# Tuning a two-helix minibinder against a fungal glutaredoxin domain

A phenylalanine on one strand of this fungal glutaredoxin domain-containing protein marks the site, a hydrophobic stretch of sheet and helix with acidic residues and a lysine around it. The starting design, a 65-residue minibinder, laid two helices across that surface.

Target: MRVRILAVFSKSTCPYCRAAKSLLREKGASFHVVELDQVANVIDDGPEIQAALAELTGQRTVPNIFINKKHIGGNSDLQAKKKELPDLLKEAGAV

Starting binder: MSEREEERIKEEIIELLFEFIEYFSEFVNNPGKSHSDDSRRKLRKLLRLLREAIRKLRRRRRKRS

The predicted pose of the binder on its target:
Amino acid sequence: MRVRILAVFSKSTCPYCRAAKSLLREKGASFHVVELDQVANVIDDGPEIQAALAELTGQRTVPNIFINKKHIGGNSDLQAKKKELPDLLKEAGAV
Amino acid sequence: MSEREEERIKEEIIELLFEFIEYFSEFVNNPGKSHSDDSRRKLRKLLRLLREAIRKLRRRRRKRS
Repeated sequence: MRVRILAVFSKSTCPYCRAAKSLLREKGASFHVVELDQVANVIDDGPEIQAALAELTGQRTVPNIFINKKHIGGNSDLQAKKKELPDLLKEAGAV
Repeated sequence: MSEREEERIKEEIIELLFEFIEYFSEFVNNPGKSHSDDSRRKLRKLLRLLREAIRKLRRRRRKRS
């Protein structure tokens, strides 16, 4: 199980987040999702995680996508990499 | 050396985020199951460590001229 290598930081009501998850599922990828609007059910620190992402990557927005622990970007960045996704996912062990 | 220290802090933050994701996914995937006080405690500890690492990164950037 290699799901820890691929993560999508998401909000459950976000259409762009749904699009990114759909593309990854279409390619058969296993990935983690962190629904930042649902972290409050466990701990009340969703905004803190988003601030950490912004400090780390320069991107506060969702979806915020990492493949092989590397920052990919948002949905448009992922869609732009559609041709490379099969190789990227194979290298990450997500397929 | 100072840029290398910043990169080390960033790597620490990435590792903490992915460890958090692993434990957090258990809560999301098993919502009705009682998650032990130990599991909740581990998530809070990881977030505390994450906050501290981000504060270190911010202090580093603030002190650089």

Every structure and binding outcome here was predicted by computer, and none was measured. In each round a script added mutations to the parent, the best design so far. Residues belong to the binder unless labelled as the target's.

Round 1. F18→M/S25→V/R51→K ranked about level with the parent. On helix 1, F18 had reached the target's R4, I5, A7, F66 and K69, whereas methionine met only I5. V25 rested against the target's H32 in place of a hydrogen bond, and on helix 2, K51 kept the salt bridge to the target's D45. The thinner contacts carried no apparent net cost.

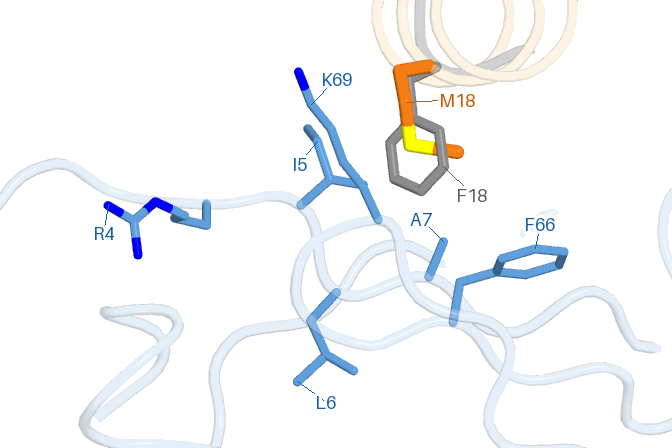
F18→M near the target's I5, A7 and F66, with the old side chain gray, the new one orange and target residues blue. Here and below, any dashes link polar atoms that lie close in one sampled model; a bond that most other predictions lack is treated as absent in the text.

Round 2. L50→R/R51→A was expected to be a weaker binder, and it could not be placed reliably. L50 had lain against the target's A52, and R51 had paired with the target's D45. Putting a charge on a nonpolar contact could have hurt, as could losing the salt bridge.

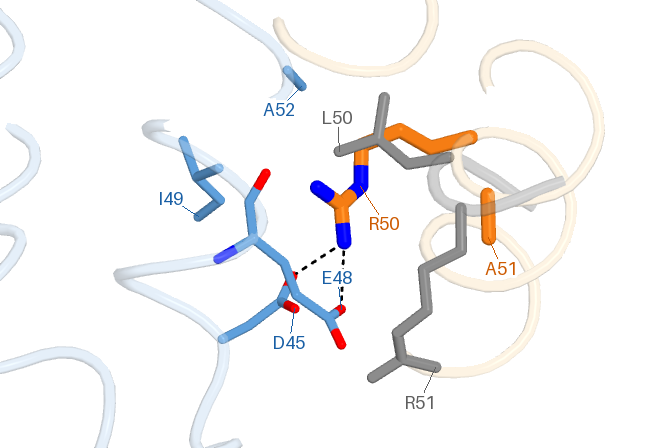
L50→R/R51→A beside the target's D45, E48, I49 and A52.

Round 3. E15→D/E22→Q/L43→I left the ranking essentially unchanged. The shorter D15 still paired with the target's K69, while Q22 gave up the salt bridge to the target's R4. Position 43 went from grazing the target's V42 to leaning on the target's I43. The R4 pairing looked dispensable.

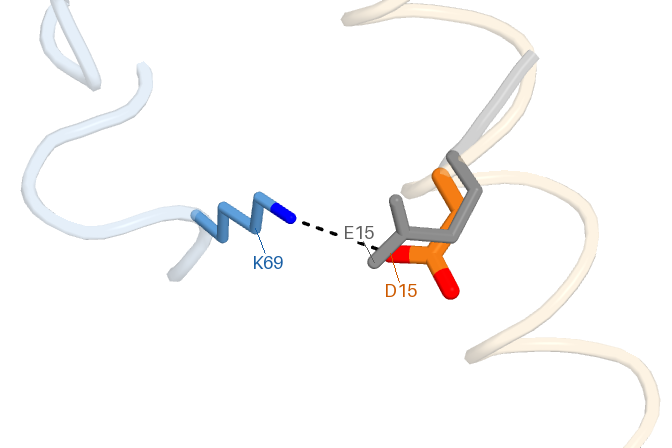
E15→D and the target's K69.

Round 4. I21→H/L57→R ranked lower, with no dependable binding mode. I21 had sat on the target's F9, H32 and V34 in the sheet, and L57 had lain along the target's E55. A polar ring probably suited that largely greasy sheet poorly, though the arginine may have contributed.

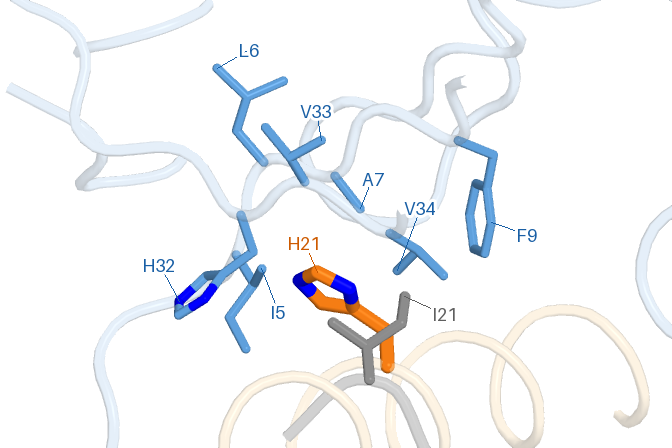
I21→H over the target's F9, H32 and V34.

Round 5. F18→M/S25→N/K33→R made no real difference to predicted binding. Methionine again covered less than phenylalanine, this time meeting the target's A7. N25 preserved the hydrogen bond to the target's H32, and loop position 33 made no lasting contact with either side chain.

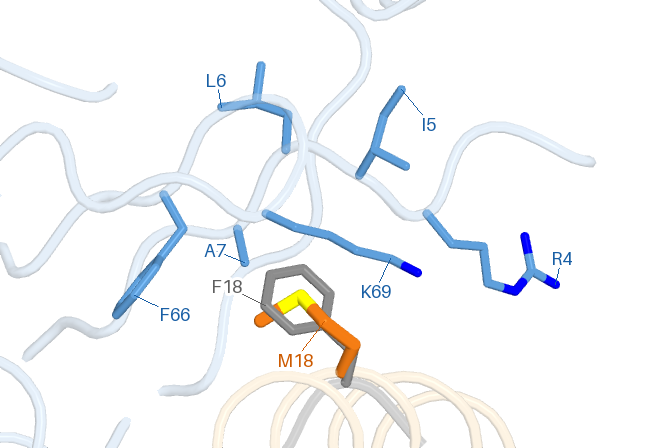
F18→M with the target's I5, A7, F66 and K69.

Round 6. I13→E/I14→M/L17→S fell below the parent, and its placement was uncertain. Both isoleucines had pressed on the target's L56, while L17 had brushed the target's F9, I49, L53 and L56. A charge and a small hydroxyl likely eroded this hydrophobic face of helix 1.

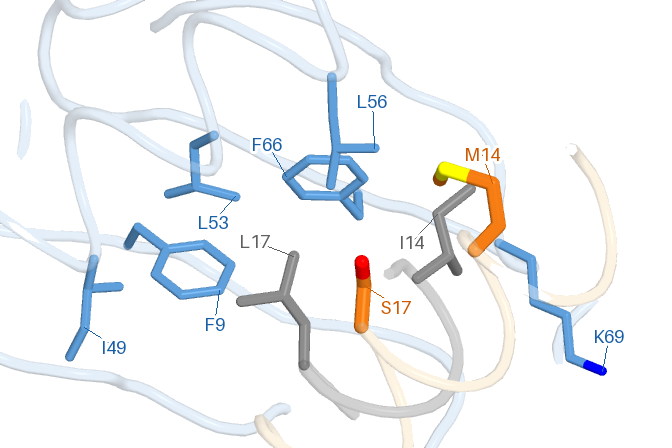
I14→M/L17→S near the target's F9, L53, L56 and K69.

Round 7. L17→H/R58→S was also expected to bind more weakly, with no trustworthy arrangement to inspect. It put another polar residue at position 17 and removed R58's salt bridge to the target's E55. Leucine may have mattered more than its light contacts suggested, but the lost charge pair was an equally plausible cause.

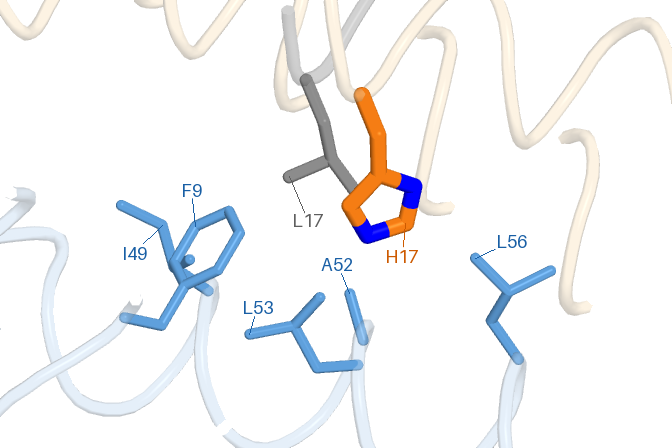
L17→H among the target's F9, I49, L53 and L56.

Round 8. L47→A/I54→V ranked higher and became the parent. L47 had touched the target's I43, D45 and I49; alanine kept only D45. V54 retained the target's A52 and E55. On helix 1, L17 settled onto the target's F9, and I21 moved from F9 toward the target's A7 and V33, while the R4 salt bridge and H32 hydrogen bond disappeared. Less bulk on helix 2 may have let the binder seat differently.

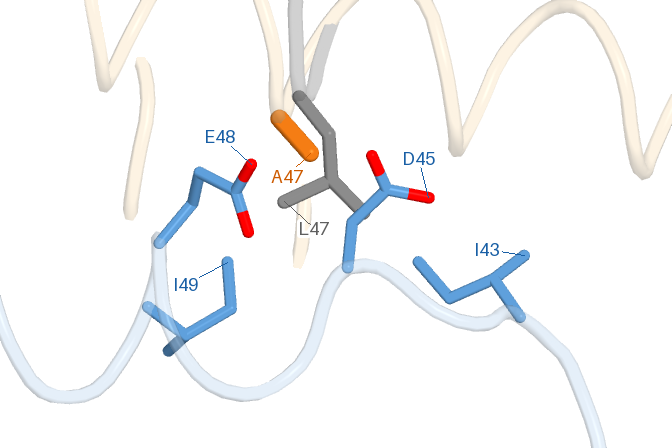
L47→A beside the target's I43, D45 and I49.

Round 9. I21→Y/L43→A/R51→K ranked lower, and the model found no convincing fit. I21 had nestled among the target's A7, H32, V33 and V34, where tyrosine, like histidine earlier, may have been too bulky or polar. Trimming L43, which lay on the target's I43, and changing R51, now paired with the target's E48, could also have contributed.

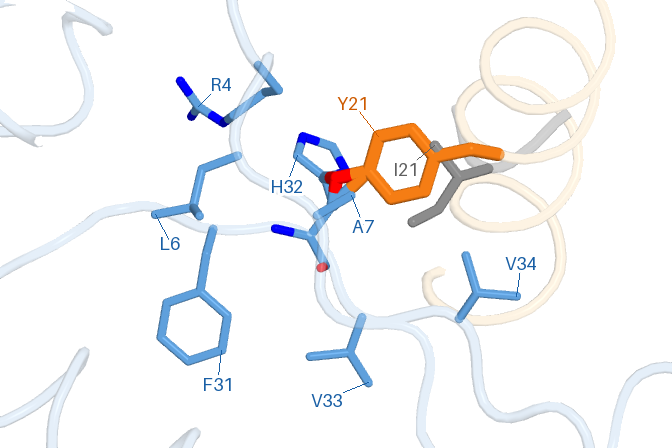
I21→Y against the target's A7, H32, V33 and V34.

Round 10. K10→W/F20→M/R44→N was expected to be a much weaker binder, and its position was unresolved. K10 had touched the target's L56, F20 the target's I43 and I49, and R44 the target's I43. Losing a broad, rigid ring over those isoleucines was one possible cause.

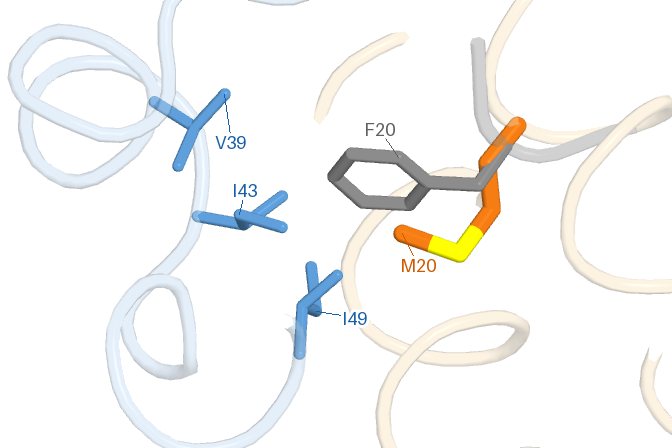
F20→M near the target's V39, I43 and I49.

Round 11. F18→M/R51→K/R60→V ranked far higher and took over as parent. M18 kept the target's I5, A7 and F66 and exchanged the target's K69 for F9, which I21 also regained. K51 stayed against the target's E48 without the salt bridge, and position 60 remained out of steady contact. Flexible methionine perhaps fitted the sheet better after round 8, since it had brought no gain in rounds 1 and 5, but its share could not be separated from the others.

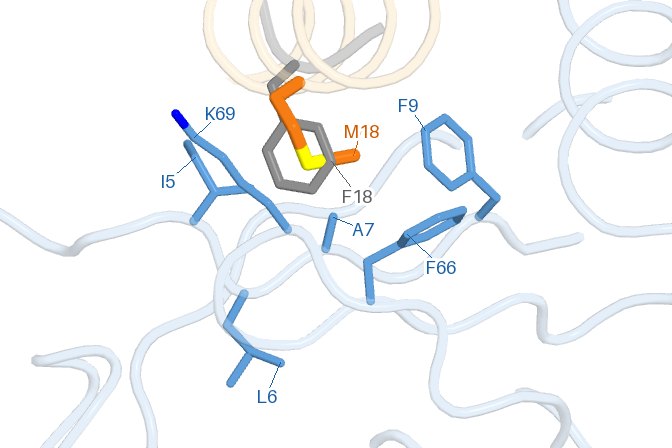
F18→M among the target's I5, A7, F9 and F66.

Round 12. With I14→E/F20→V, predicted binding weakened and the binder shifted. E14 kept the target's L56 but lost the target's K69, as did E15. V20 left the target's I43 and I49 for V34. Valine was probably too short to cover phenylalanine's patch, and glutamate may have sat poorly beside a leucine.

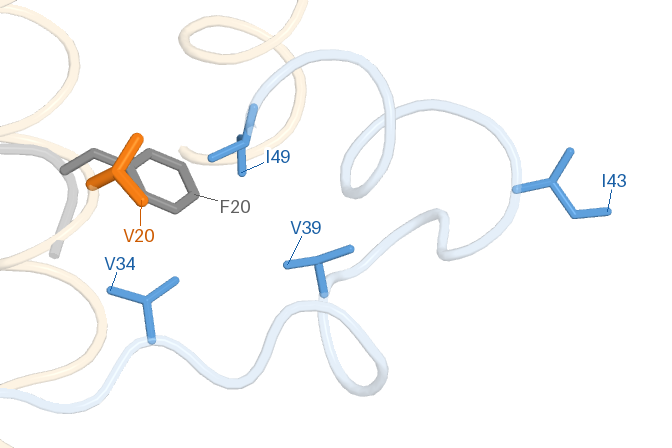
F20→V with the target's V34, I43 and I49.

Round 13. E15→D/F24→Y/F27→Y was expected to be a stronger binder and was carried forward. Y24 kept the target's V34, V39 and V42, and Y27 kept V42, so the rings still covered the valines, with hydroxyls that could plausibly face water. D15 held the salt bridge to the target's K69, and E11 formed one too. That pairing may have helped, although E15→D had also appeared in the neutral round 3.

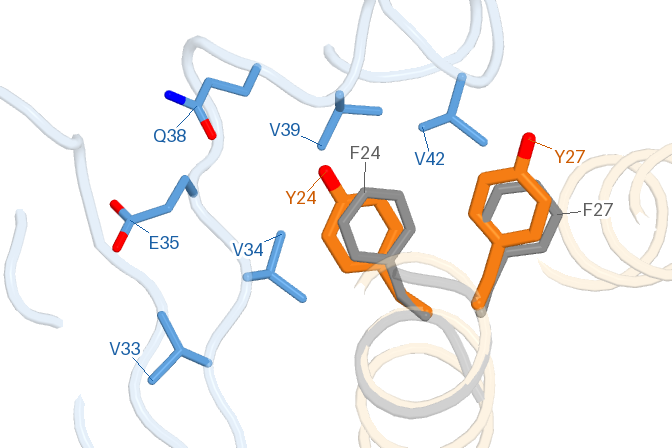
F24→Y/F27→Y over the target's V34, V39 and V42.

Round 14. E22→K/S65→Q ranked about the same, so the parent stayed. K22 kept glutamate's contact with the target's H32 and added the target's I5, while the terminal residue made no steady contact before or after. Position 22 seemed indifferent to the sign of its charge.

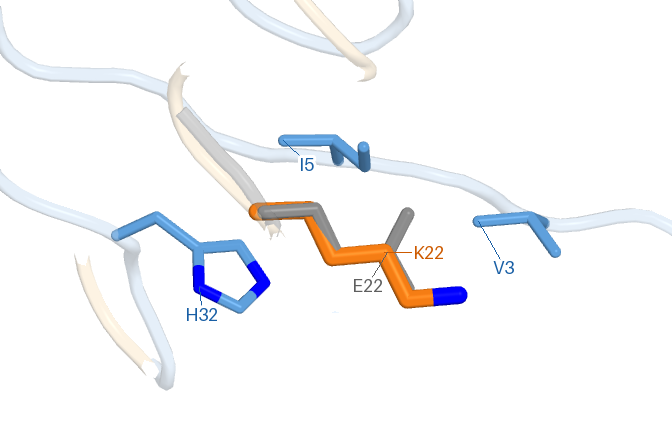
E22→K beside the target's I5 and H32.

Round 15. M18→K/R44→K dropped far down the ranking. K18 held only the target's I5, losing A7, F9 and F66, and L17 also came off the target's F9. K44 gained salt bridges to the target's D44 and D45, but these did not rescue the design. A charge in the hydrophobic hollow was the likelier problem.

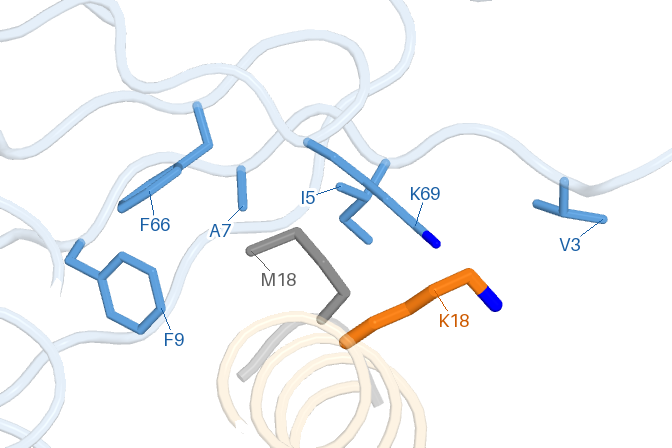
M18→K near the target's I5, A7, F9 and F66.

Round 16. I14→V/L17→V/F20→L was expected to bind far more weakly. V14 lost the target's K69, V17 kept the target's F9 and L53, and L20 lost the target's V34. M18 slipped off the target's F9, and E11's salt bridge vanished, though K51 gained one to the target's D45. All the new side chains were hydrophobic but smaller, suggesting an underfilled interface.

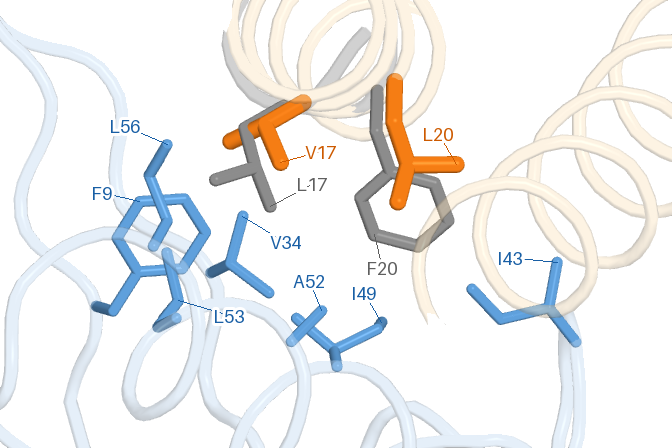
L17→V/F20→L among the target's F9, V34, I49 and L53.

Round 17. E11→D/F20→L/E22→D ranked much lower. D11 no longer reached the target's K69, and L20 retained the target's I49 while losing V34 and I43. D22 exchanged the target's H32 for a salt bridge to R2. Reduced coverage at position 20 again seemed a likely contributor.

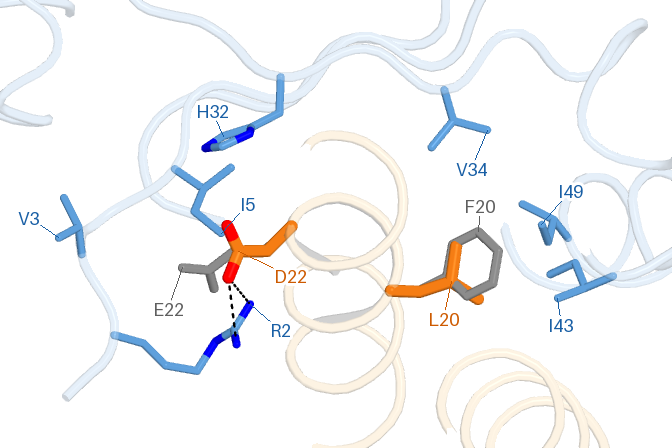
F20→L/E22→D with the target's R2, H32, V34, I43 and I49.

The best design came from round 13 and carried E15→D/F18→M/F24→Y/F27→Y/L47→A/R51→K/I54→V/R60→V. It ranked far above the start, with a confidently predicted interface.

Final binder: MSEREEERIKEEIIDLLMEFIEYYSEYVNNPGKSHSDDSRRKLRKLARLLKEAVRKLRRVRRKRS

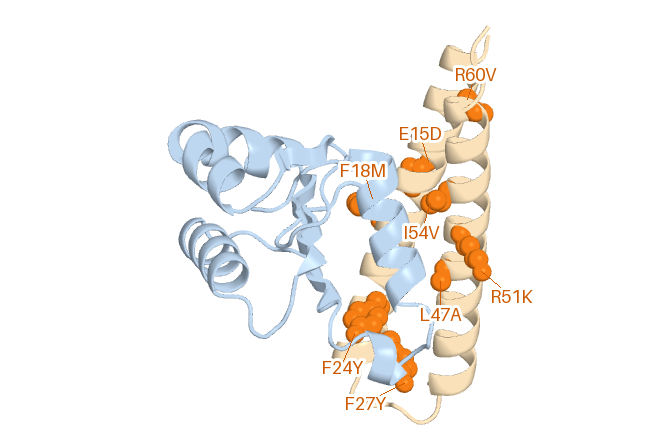
The final complex, with the target pale blue, the binder pale orange and side chains that differ from the start as orange spheres.

The predictions favored a well-filled hydrophobic face on helix 1: I13 and I14 on the target's L56, L17 on its F9 and L53, M18 in the hollow by its F9 and F66, I21 on its sheet, and F20 across its V34, I43 and I49. Aromatic rings at 24 and 27 covered the target's valines, and acids at 11 and 15 paired with its K69. On helix 2, they favored small residues at 47 and 54, and the best design kept L50 on the target's A52 and R58 and R61 paired with its E55.

Because mutations always came in groups, these preferences are inferences. The predictions argued against charged or polar residues on the hydrophobic face, rings at 21 and anything smaller than phenylalanine at 20, and extra salt bridges at the rim did not make up for lost packing.